Residue replacements in a minibinder against a hydrogenase iron-sulfur subunit

The target is a bacterial hydrogenase iron-sulfur subunit.

Target sequence: MTASEPQSAEITEPGHTGRQPRLVGFLCMSGAQVFNDLSHPARRRLPAHFTGIPVECLLQVHAREIFKALLYGADGILLAACASEFCRHTRAEVRQHVANLWRAMESYRIAPSRLRLEWISAREEEKFFRVLAEMQESLRRFPPLPAVKELGRNLTYCG

Starting binder sequence: GPKSGNPLPVFIVEFIIEQLNKKGKLTESDKKENKELLAEFYERFDSGEDISDDFIKEIVKDFVDFLKKNRERLGADQLIKDLEEQFLN

Predicted structure:
């Protein structure tokens, strides 16, 4: 009986099997500056499946955009909020917007932890990479989204 | 075996098109051209057909060509750089 499960101890946990989560970053101003100004060596540190999208304002990112990214295979989404004192919106306004996004995800049985909000200043390149690494580790434990095709049908594609 | 590629670059193209449209930068001819650029992708994606990374790259390249053709009018220099660096290089 004891010989029947030696392979269980040799198999890594599902979240550690080398799976590389696909990440999409919506990058407001200072986060976009970090991403755009990465040196060539620093760009090699990006996760293999990270896609950055500069945006003028995170309030432009609605639940539809979150669900479409997930439909197209994103495992996690970073909202990199502007950390500048010149940001057009308060942290409370941004937090409220993202809380609404988390509630929308919950209504579709999608873990809100797939969507991460962080304030990243233009000087915080190492924080940017640390956040991405934390997301990759967290997301390795999620199974594939079983309702992605159903989500796509329900989002009726207008363009 | 399955030969499905990663369609996230198409999501990025869609997002950019929507942002340009919201800013009033797309003519009706632009909207028609962009819809035609994505038409085969939607047909295959909705049917569950396999979509190769090569086909996805063709879509991105065609969209970059659209941006380059309209570079000054759309103010597309940074968009072109971003798409080429992330998906075509």
């Amino acid at each position: 009986m004891t010989a029947s499960e030696p392979q269980s101890a040799e198999i890594t946990e599902p979240g550690h099997t080398g799976r590389q989560p696909r990440l999409v970053g919506f990058l407001c101003m200072s986060g976009a500056q970090v991403f755009n100004d990465l040196s060539h060596p620093a760009r090699r540190r990006l996760p293999a499946h990270f896609t950055g999208i500069p945006v003028e304002c995170l309030l432009q990112v609605h639940a539809r955009e979150i669900f479409k990214a997930l439909l197209y295979g994103a495992d996690g989404i970073l909202l990199a909020a502007c950390a500048s004192e010149f940001c057009r919106h308060t942290r409370a306004e941004v937090r409220q917007h993202v809380a609404n996004l988390w509630r929308a995800m919950e209504s579709y049985r999608i873990a809100p932890s797939r969507l991460r909000l962080e304030w990243i200043s233009a000087r915080e390149e190492e924080k940017f990479f640390r956040v991405l690494a934390e997301m990759q580790e967290s997301l390795r434990r999620f199974p594939p989204l079983p309702a992605v095709k159903e989500l796509g049908r329900n989002l009726t594609y207008c363009g | 075996g399955p030969k499905s590629g990663n369609p996230l670059p198409v999501f990025i193209v869609e997002f950019i098109i929507e942002q340009l449209n919201k800013k009033g930068k797309l003519t009706e001819s632009d909207k028609k051209e962009n819809k035609e650029l994505l038409a085969e992708f939607y047909e295959r994606f909705d049917s569950g057909e396999d979509i190769s990374d090569d086909f996805i790259k063709e879509i991105v390249k065609d969209f970059v060509d659209f941006l380059k053709k309209n570079r000054e009018r759309l103010g597309a220099d940074q968009l072109i750089k971003d798409l080429e660096e992330q998906f075509l290089n």

None of these binders has been made or assayed, and all structures and binding effects are computed predictions.

Variant 1. Combining p.Ile12Val and p.Tyr42Phe gives a far poorer predicted binder than the starting design, which remains the current lead. Binder Ile12, in helix 1, rests against target Thr51 and Ile53, while binder Tyr42, in helix 2, grazes target Tyr72 and Tyr157. The variant docks differently, with Val12 against target Leu151 and Phe42 against target Arg64. The replacements remove only a methylene and a hydroxyl, and their effects cannot be separated.

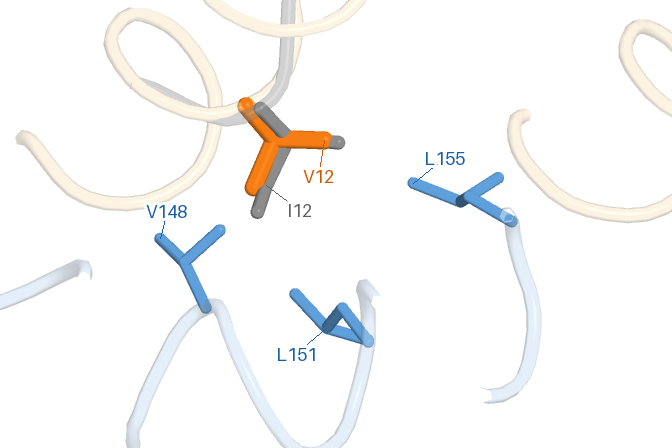
p.Ile12Val with the previous binder superposed on the new pose, showing the old side chain in gray, the new in orange and target Val148, Leu151 and Leu155 in blue. Dashes in these pictures mark polar contacts in a single prediction; some don't hold up in repeat predictions, and the text doesn't count them.

Variant 2. With p.Ile12Ala, p.Gln19Met and p.Ser47Lys, the design is a far poorer predicted binder than the current lead and is discarded. Alanine shortens the side chain facing target Thr51 and Ile53, methionine displaces a helix 1 amide that brushes target Gln60, and lysine adds charge at a helix 2 site with no lasting target contact. The variant cannot be placed reliably on the target, leaving the cause unresolved.

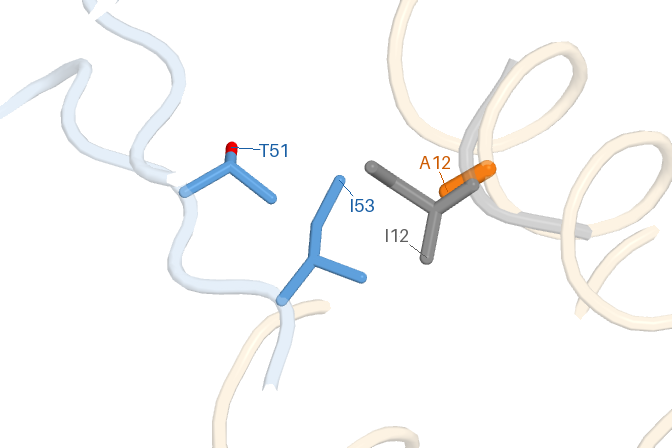
p.Ile12Ala superposed on the earlier pose, beside target Thr51 and Ile53.

Variant 3. The single replacement p.Phe11Gly yields a far poorer predicted binder, and the current lead stands. Binder Phe11 projects from helix 1 among target Phe26, Glu65, Lys68, Ala69 and Tyr72. With glycine, no dependable binding mode emerges. Removing the ring probably empties this pocket, and glycine's flexibility may also weaken the helix.

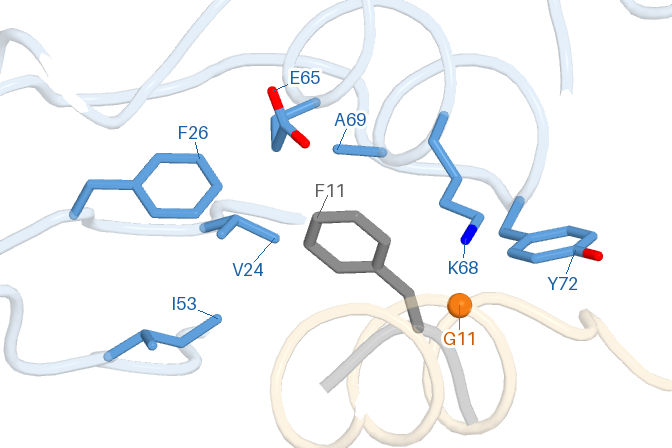
p.Phe11Gly among target Val24, Phe26, Ile53, Glu65, Lys68, Ala69 and Tyr72.

Variant 4. At the same position, p.Phe11Ala makes a poorer predicted binder than the current lead and is not kept. Of the ring's former partners, alanine reaches only target Tyr72, and new packing between binder Gln86 and target Gly52 does not compensate. Because alanine suits a helix, the loss suggests that the large side chain itself matters, with backbone flexibility perhaps explaining glycine's heavier penalty.

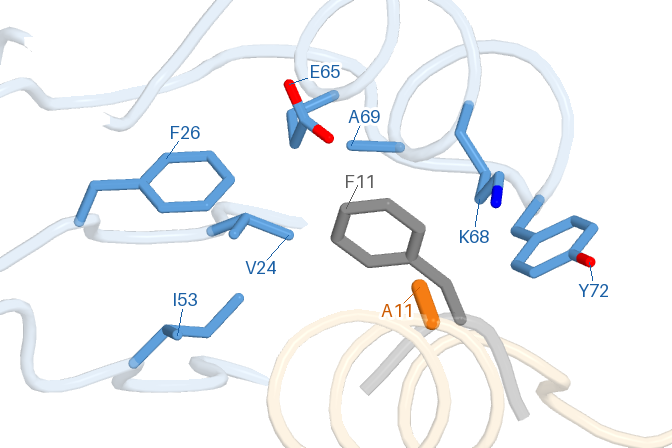
p.Phe11Ala among target Val24, Phe26, Ile53, Glu65, Lys68, Ala69 and Tyr72.

Variant 5. Together, p.Leu8Ile, p.Glu14Asn and p.Lys23Asn produce a far poorer predicted binder, so none is retained. In helix 1 of the current lead, Leu8 nestles among target Arg22, Val24, Ala69, Tyr72, Gly73 and Ala74, while Glu14 and Lys23 form salt bridges with target Lys68 and Glu56, respectively. The variant's position on the target is uncertain. Isoleucine's branching near the backbone may fit badly, and neutral asparagine cannot form either salt bridge, but no single cause is isolated.

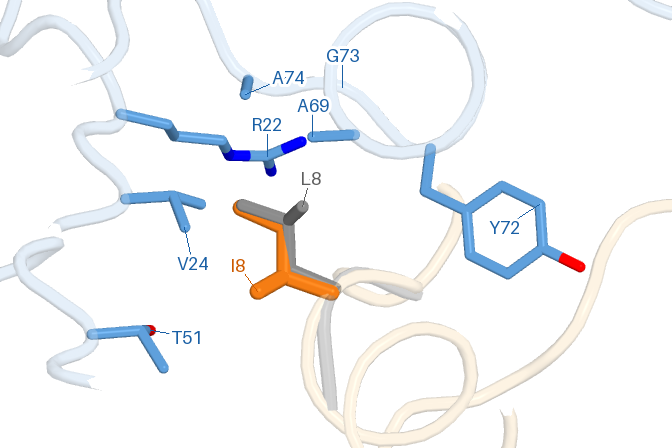
p.Leu8Ile superposed on the earlier pose, near target Arg22, Val24, Ala69, Tyr72 and Ala74.

Variant 6. On its own, p.Glu14Tyr gives a poorer predicted binder and leaves the current lead in place. Besides pairing with target Lys68, binder Glu14 hydrogen-bonds to target Tyr72 and lies against that ring and target Tyr157. Tyrosine instead leans on target Lys68 and hydrogen-bonds to target Glu65. A close approach of like charges between binder Glu18 and target Glu65 also disappears. The carboxylate's interactions appear to be worth more than these gains.

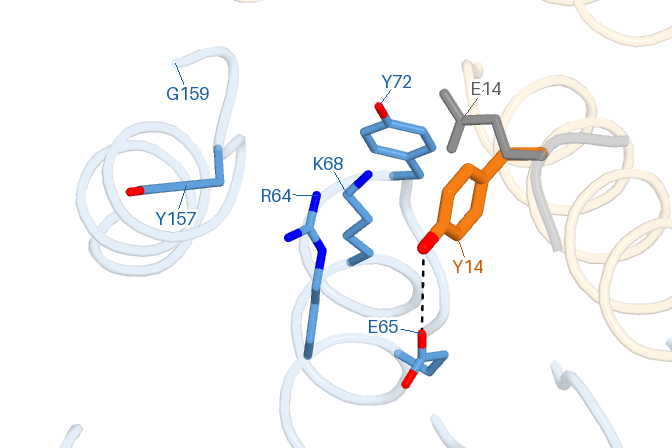
p.Glu14Tyr with target Arg64, Glu65, Lys68, Tyr72 and Tyr157.

Variant 7. The design carrying p.Ser29Glu, p.Ser52Thr and p.Ile56Val is a better predicted binder and becomes the current lead. These binder positions lie in helix 2, a loop and helix 3, respectively, and none touches the target consistently before or after replacement. Contacts do not explain the gain, although an effect on the binder's own fold is possible.

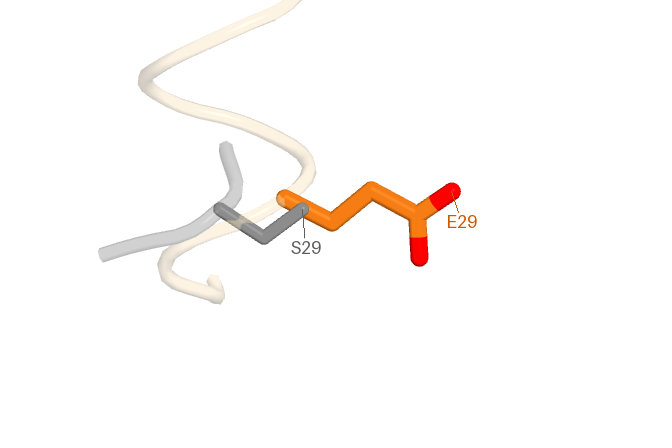
p.Ser29Glu, with no target residue near enough to be shown.

Variant 8. Adding p.Asp82Asn results in a better predicted binder, which takes over as the current lead. Binder Asp82, in helix 4, only skims target Asn36 and Pro54, whereas asparagine forms a hydrogen bond with that Asn36. The amide preserves the side chain's size while removing a charge and supplying a hydrogen-bond donor, which plausibly suits a neutral polar partner.

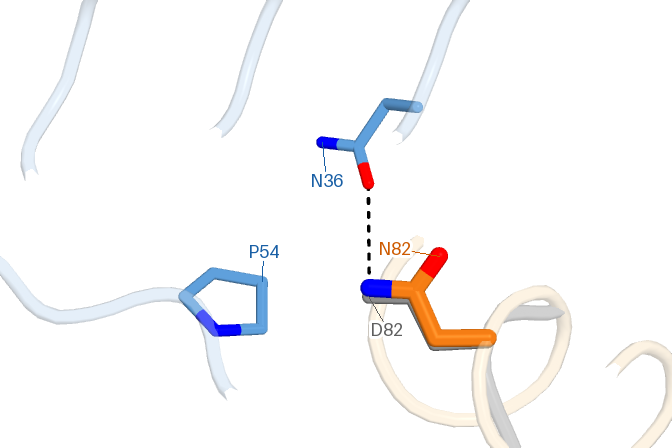
p.Asp82Asn beside target Asn36 and Pro54.

Variant 9. When p.Leu8Lys, p.Phe41His and p.Phe87Leu are combined, the result is a far poorer predicted binder and is set aside. No trustworthy docking is obtained. Lysine would bring charge into the largely nonpolar site around target Val24 and Ala69. Histidine makes the helix 2 contact with target Tyr72 more polar, and leucine removes the helix 4 ring that meets target Thr51. Any of these could disturb the packing.

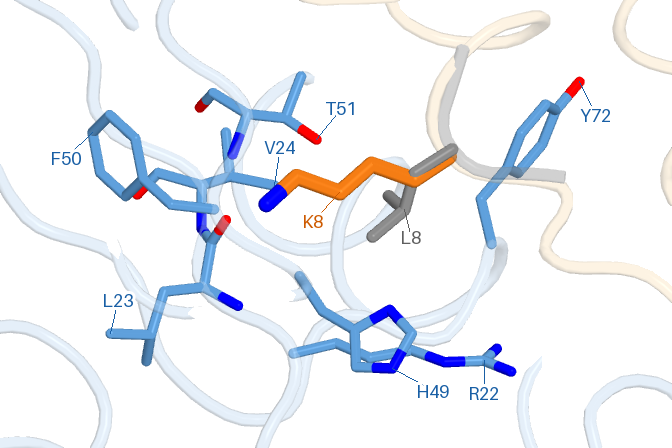
p.Leu8Lys superposed on the earlier pose, near target Arg22, Val24, His49, Thr51 and Tyr72.

Variant 10. Introducing p.Val10Trp, p.Asn82His and p.Glu85Trp makes a far poorer predicted binder than the current lead, which is retained. Binder Trp10 touches target Tyr72, as valine does. Binder His82 preserves the hydrogen bond to target Asn36, adds one to the backbone of target Gly52 and meets target Phe35 and Pro54. Binder Trp85 exchanges a salt bridge with target Arg43 for packing against that arginine and target Phe35. Elsewhere, binder Leu8 reaches target Thr51, but binder Glu14 loses its hydrogen bond and packing with target Tyr72. The lost interactions may outweigh the added ones.

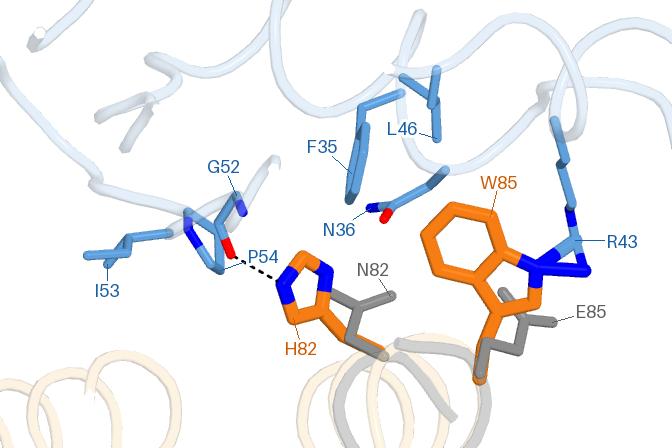
p.Asn82His and p.Glu85Trp with target Phe35, Asn36, Arg43, Gly52 and Pro54.

Variant 11. The pair p.Leu8Trp and p.Gln78Leu gives a far poorer predicted binder and is dropped. The variant has no well-defined placement on the target. Binder Leu8 fits among target Arg22, Val24, Ala69, Tyr72 and Ala74, whereas binder Gln78, in helix 4, scarcely reaches target Asn36. Crowding by the bulky indole is therefore the likelier cause, though it is not tested alone.

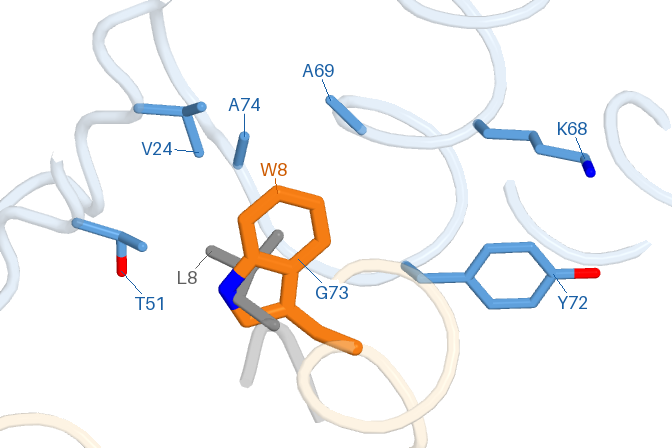
p.Leu8Trp among target Val24, Thr51, Lys68, Ala69, Tyr72 and Ala74.

Variant 12. With p.Ile12Ala and p.Lys31Leu, the design is a better predicted binder and is adopted as the current lead. Binder Ala12 releases target Thr51 but still touches target Ile53, and binder Gln86 gains packing against target Gly52. Position 31, in binder helix 2, has no persistent target contact in either form. A smaller residue 12 might let the binder settle against the target strand, but neither replacement can be credited alone. Alanine's acceptance here suggests that the loss in variant 2 involves its accompanying replacements or the earlier background.

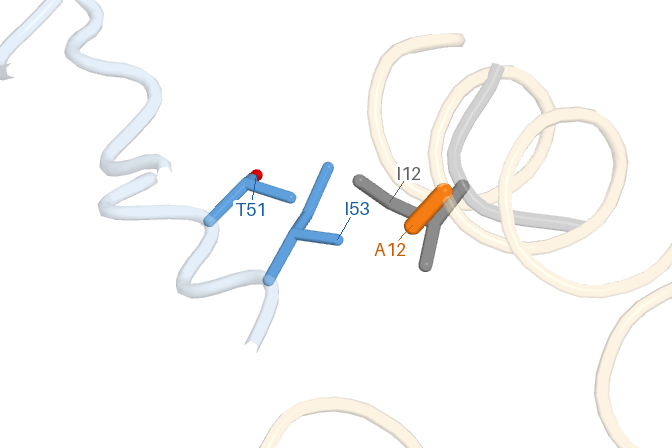
p.Ile12Ala beside target Thr51 and Ile53.

Variant 13. The replacement p.Lys23Ala leaves a comparable predicted binder, and the current lead is unchanged. Binder Lys23 lies against target Glu56 and forms a salt bridge with it, and alanine gives up both interactions. This ion pair seems to contribute little, as is common where water competes for charged groups.

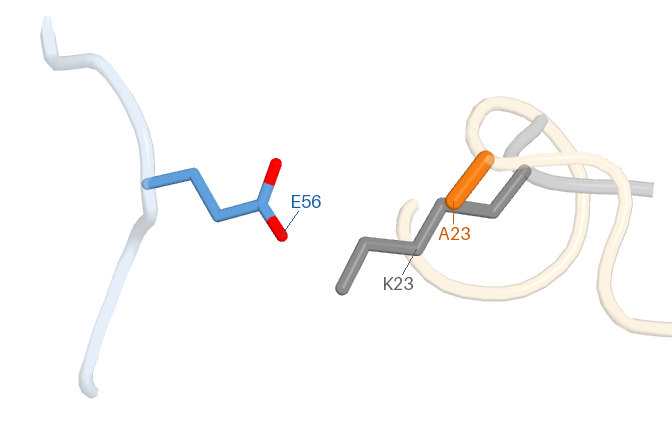
p.Lys23Ala beside target Glu56.

Variant 14. Carrying p.Pro7Lys and p.Phe45Arg, the variant is about as good a predicted binder as the current lead and does not displace it. In helix 1, Lys7 maintains proline's contact with target Tyr72. In helix 2, Arg45 merely brushes that tyrosine, where phenylalanine rests on both it and target Leu71. Binder Asn6 gains a hydrogen bond to target His49, and binder Leu8 parts from target Ala69. Either the ring at position 45 is dispensable or the changes offset one another.

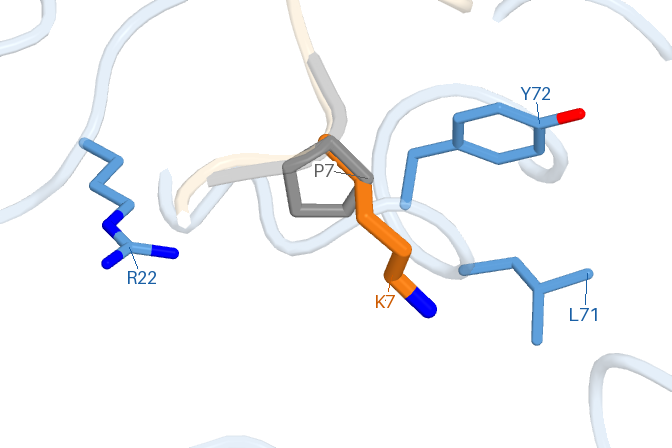
p.Pro7Lys with target Arg22, Leu71 and Tyr72.

Variant 15. The combination of p.Phe15Tyr, p.Glu18Asn and p.Gln78Leu yields a roughly equivalent predicted binder and is not carried forward. Binder Tyr15, in helix 1, keeps phenylalanine's contacts with target Phe26, Ile53, Val55 and Glu65, suggesting room for a hydroxyl. Binder Asn18 loses a salt bridge to target Arg64 but also escapes the like charge of target Glu65, and these effects may cancel. Packing is also lost between binder residue 78 and target Asn36, and between binder Leu8 and target Ala69.

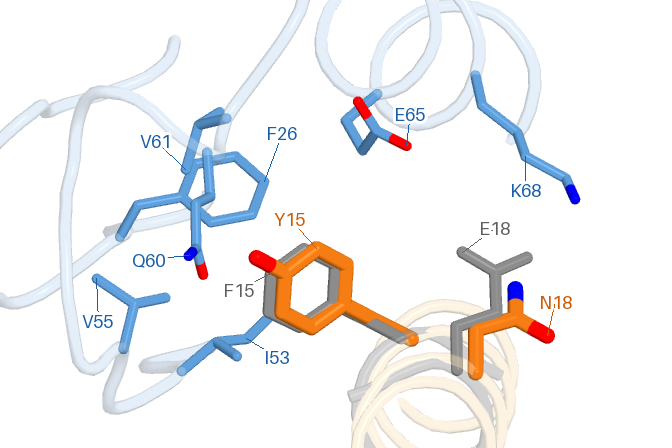
p.Phe15Tyr and p.Glu18Asn with target Phe26, Ile53, Val55, Glu65 and Lys68.

Variant 16. Pairing p.Phe11Leu with p.Gln86Asp produces a far poorer predicted binder, so the current lead stays. The binder shifts, and Leu11 meets target Phe67 and Lys68 instead of filling the pocket lined by target Phe26, Ile53, Ala69 and Tyr72. In helix 4, Gln86 lies against target Phe35 and Gly52 and hydrogen-bonds to the latter's backbone. Its replacement pairs with target Arg153 while pressing against the like-charged target Glu150. Shortening either side chain could undermine the original arrangement.

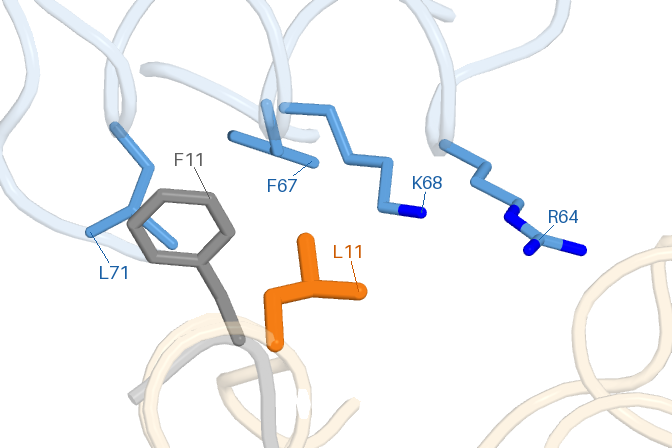
p.Phe11Leu with the previous binder superposed on the new pose, near target Arg64, Phe67, Lys68 and Leu71.

Variant 17. After p.Phe45Pro and p.Gln78Phe, the design is neither a clearly better nor a clearly poorer predicted binder, and the current lead is kept. Binder Pro45 abandons target Leu71 and Tyr72. Binder Phe78 spreads over target Ala32, Gln33, Asn36 and Pro54, with a backbone hydrogen bond to that Asn36. Binder Lys81 gains a salt bridge with target Asp37 and a hydrogen bond to the target backbone at Asn36, and binder Asn82 bonds to the target backbone at Gly52. However, binder Leu8 loses target Ala69, and binder Glu85 loses its salt bridge with target Arg43. Gains and losses may balance.

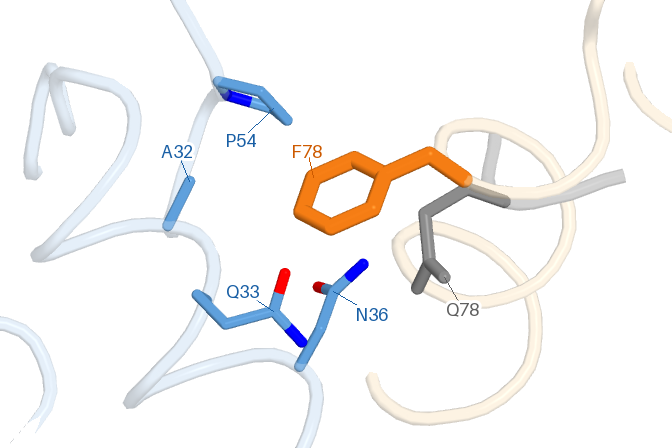
p.Gln78Phe with target Ala32, Gln33, Asn36 and Pro54.

Variant 18. Made alone, p.Gln78Arg gives a predicted binder on a par with the current lead and is not adopted. Binder Gln78 rests against target Asn36, whereas arginine finds no stable partner. That packing therefore appears to matter little.

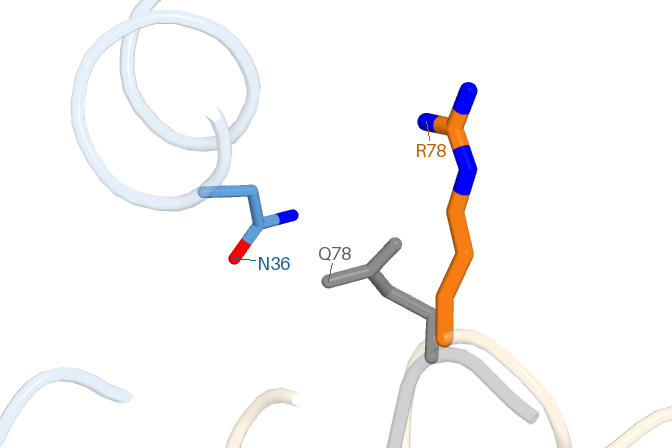
p.Gln78Arg beside target Asn36.

The best design overall is variant 12, a far better predicted binder than the starting design, with a confidently modelled interface. It carries p.Ile12Ala, p.Ser29Glu, p.Lys31Leu, p.Ser52Thr, p.Ile56Val and p.Asp82Asn.

Final binder sequence: GPKSGNPLPVFAVEFIIEQLNKKGKLTEEDLKENKELLAEFYERFDSGEDITDDFVKEIVKDFVDFLKKNRERLGADQLIKNLEEQFLN

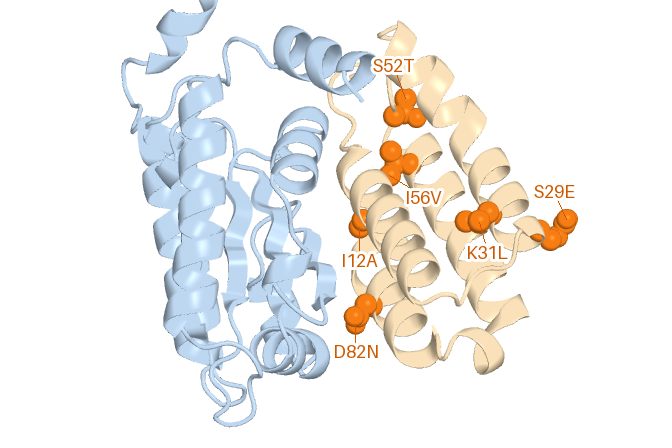
The final complex, with the target in pale blue, the binder in pale orange and side chains that differ from the start as orange spheres.

The predictions favor a binder whose first helix presents a hydrophobic face to target Val24, Phe26, Ile53, Ala69 and Tyr72. Single replacements support a large ring at binder position 11, as in phenylalanine, and glutamate at position 14 to engage target Lys68 and Tyr72. Combined replacements suggest keeping leucine at binder position 8, and indicate that position 15 accepts either phenylalanine or tyrosine and that alanine can suffice at position 12. On helix 4, the predictions favor neutral amides: Asn82 facing target Asn36 and, less certainly, Gln86 reaching the backbone of target Gly52.

Binder positions 23 and 78 appear permissive, as do 7, 18 and 45 in the combinations tried, and replacements outside the interface can also help. The predictions disfavor small residues at binder position 11 and tyrosine at 14. They also disfavor combinations that put a charged, bulky or beta-branched residue at position 8, or large rings at 10, 82 and 85 together, even though those rings make new contacts with the target.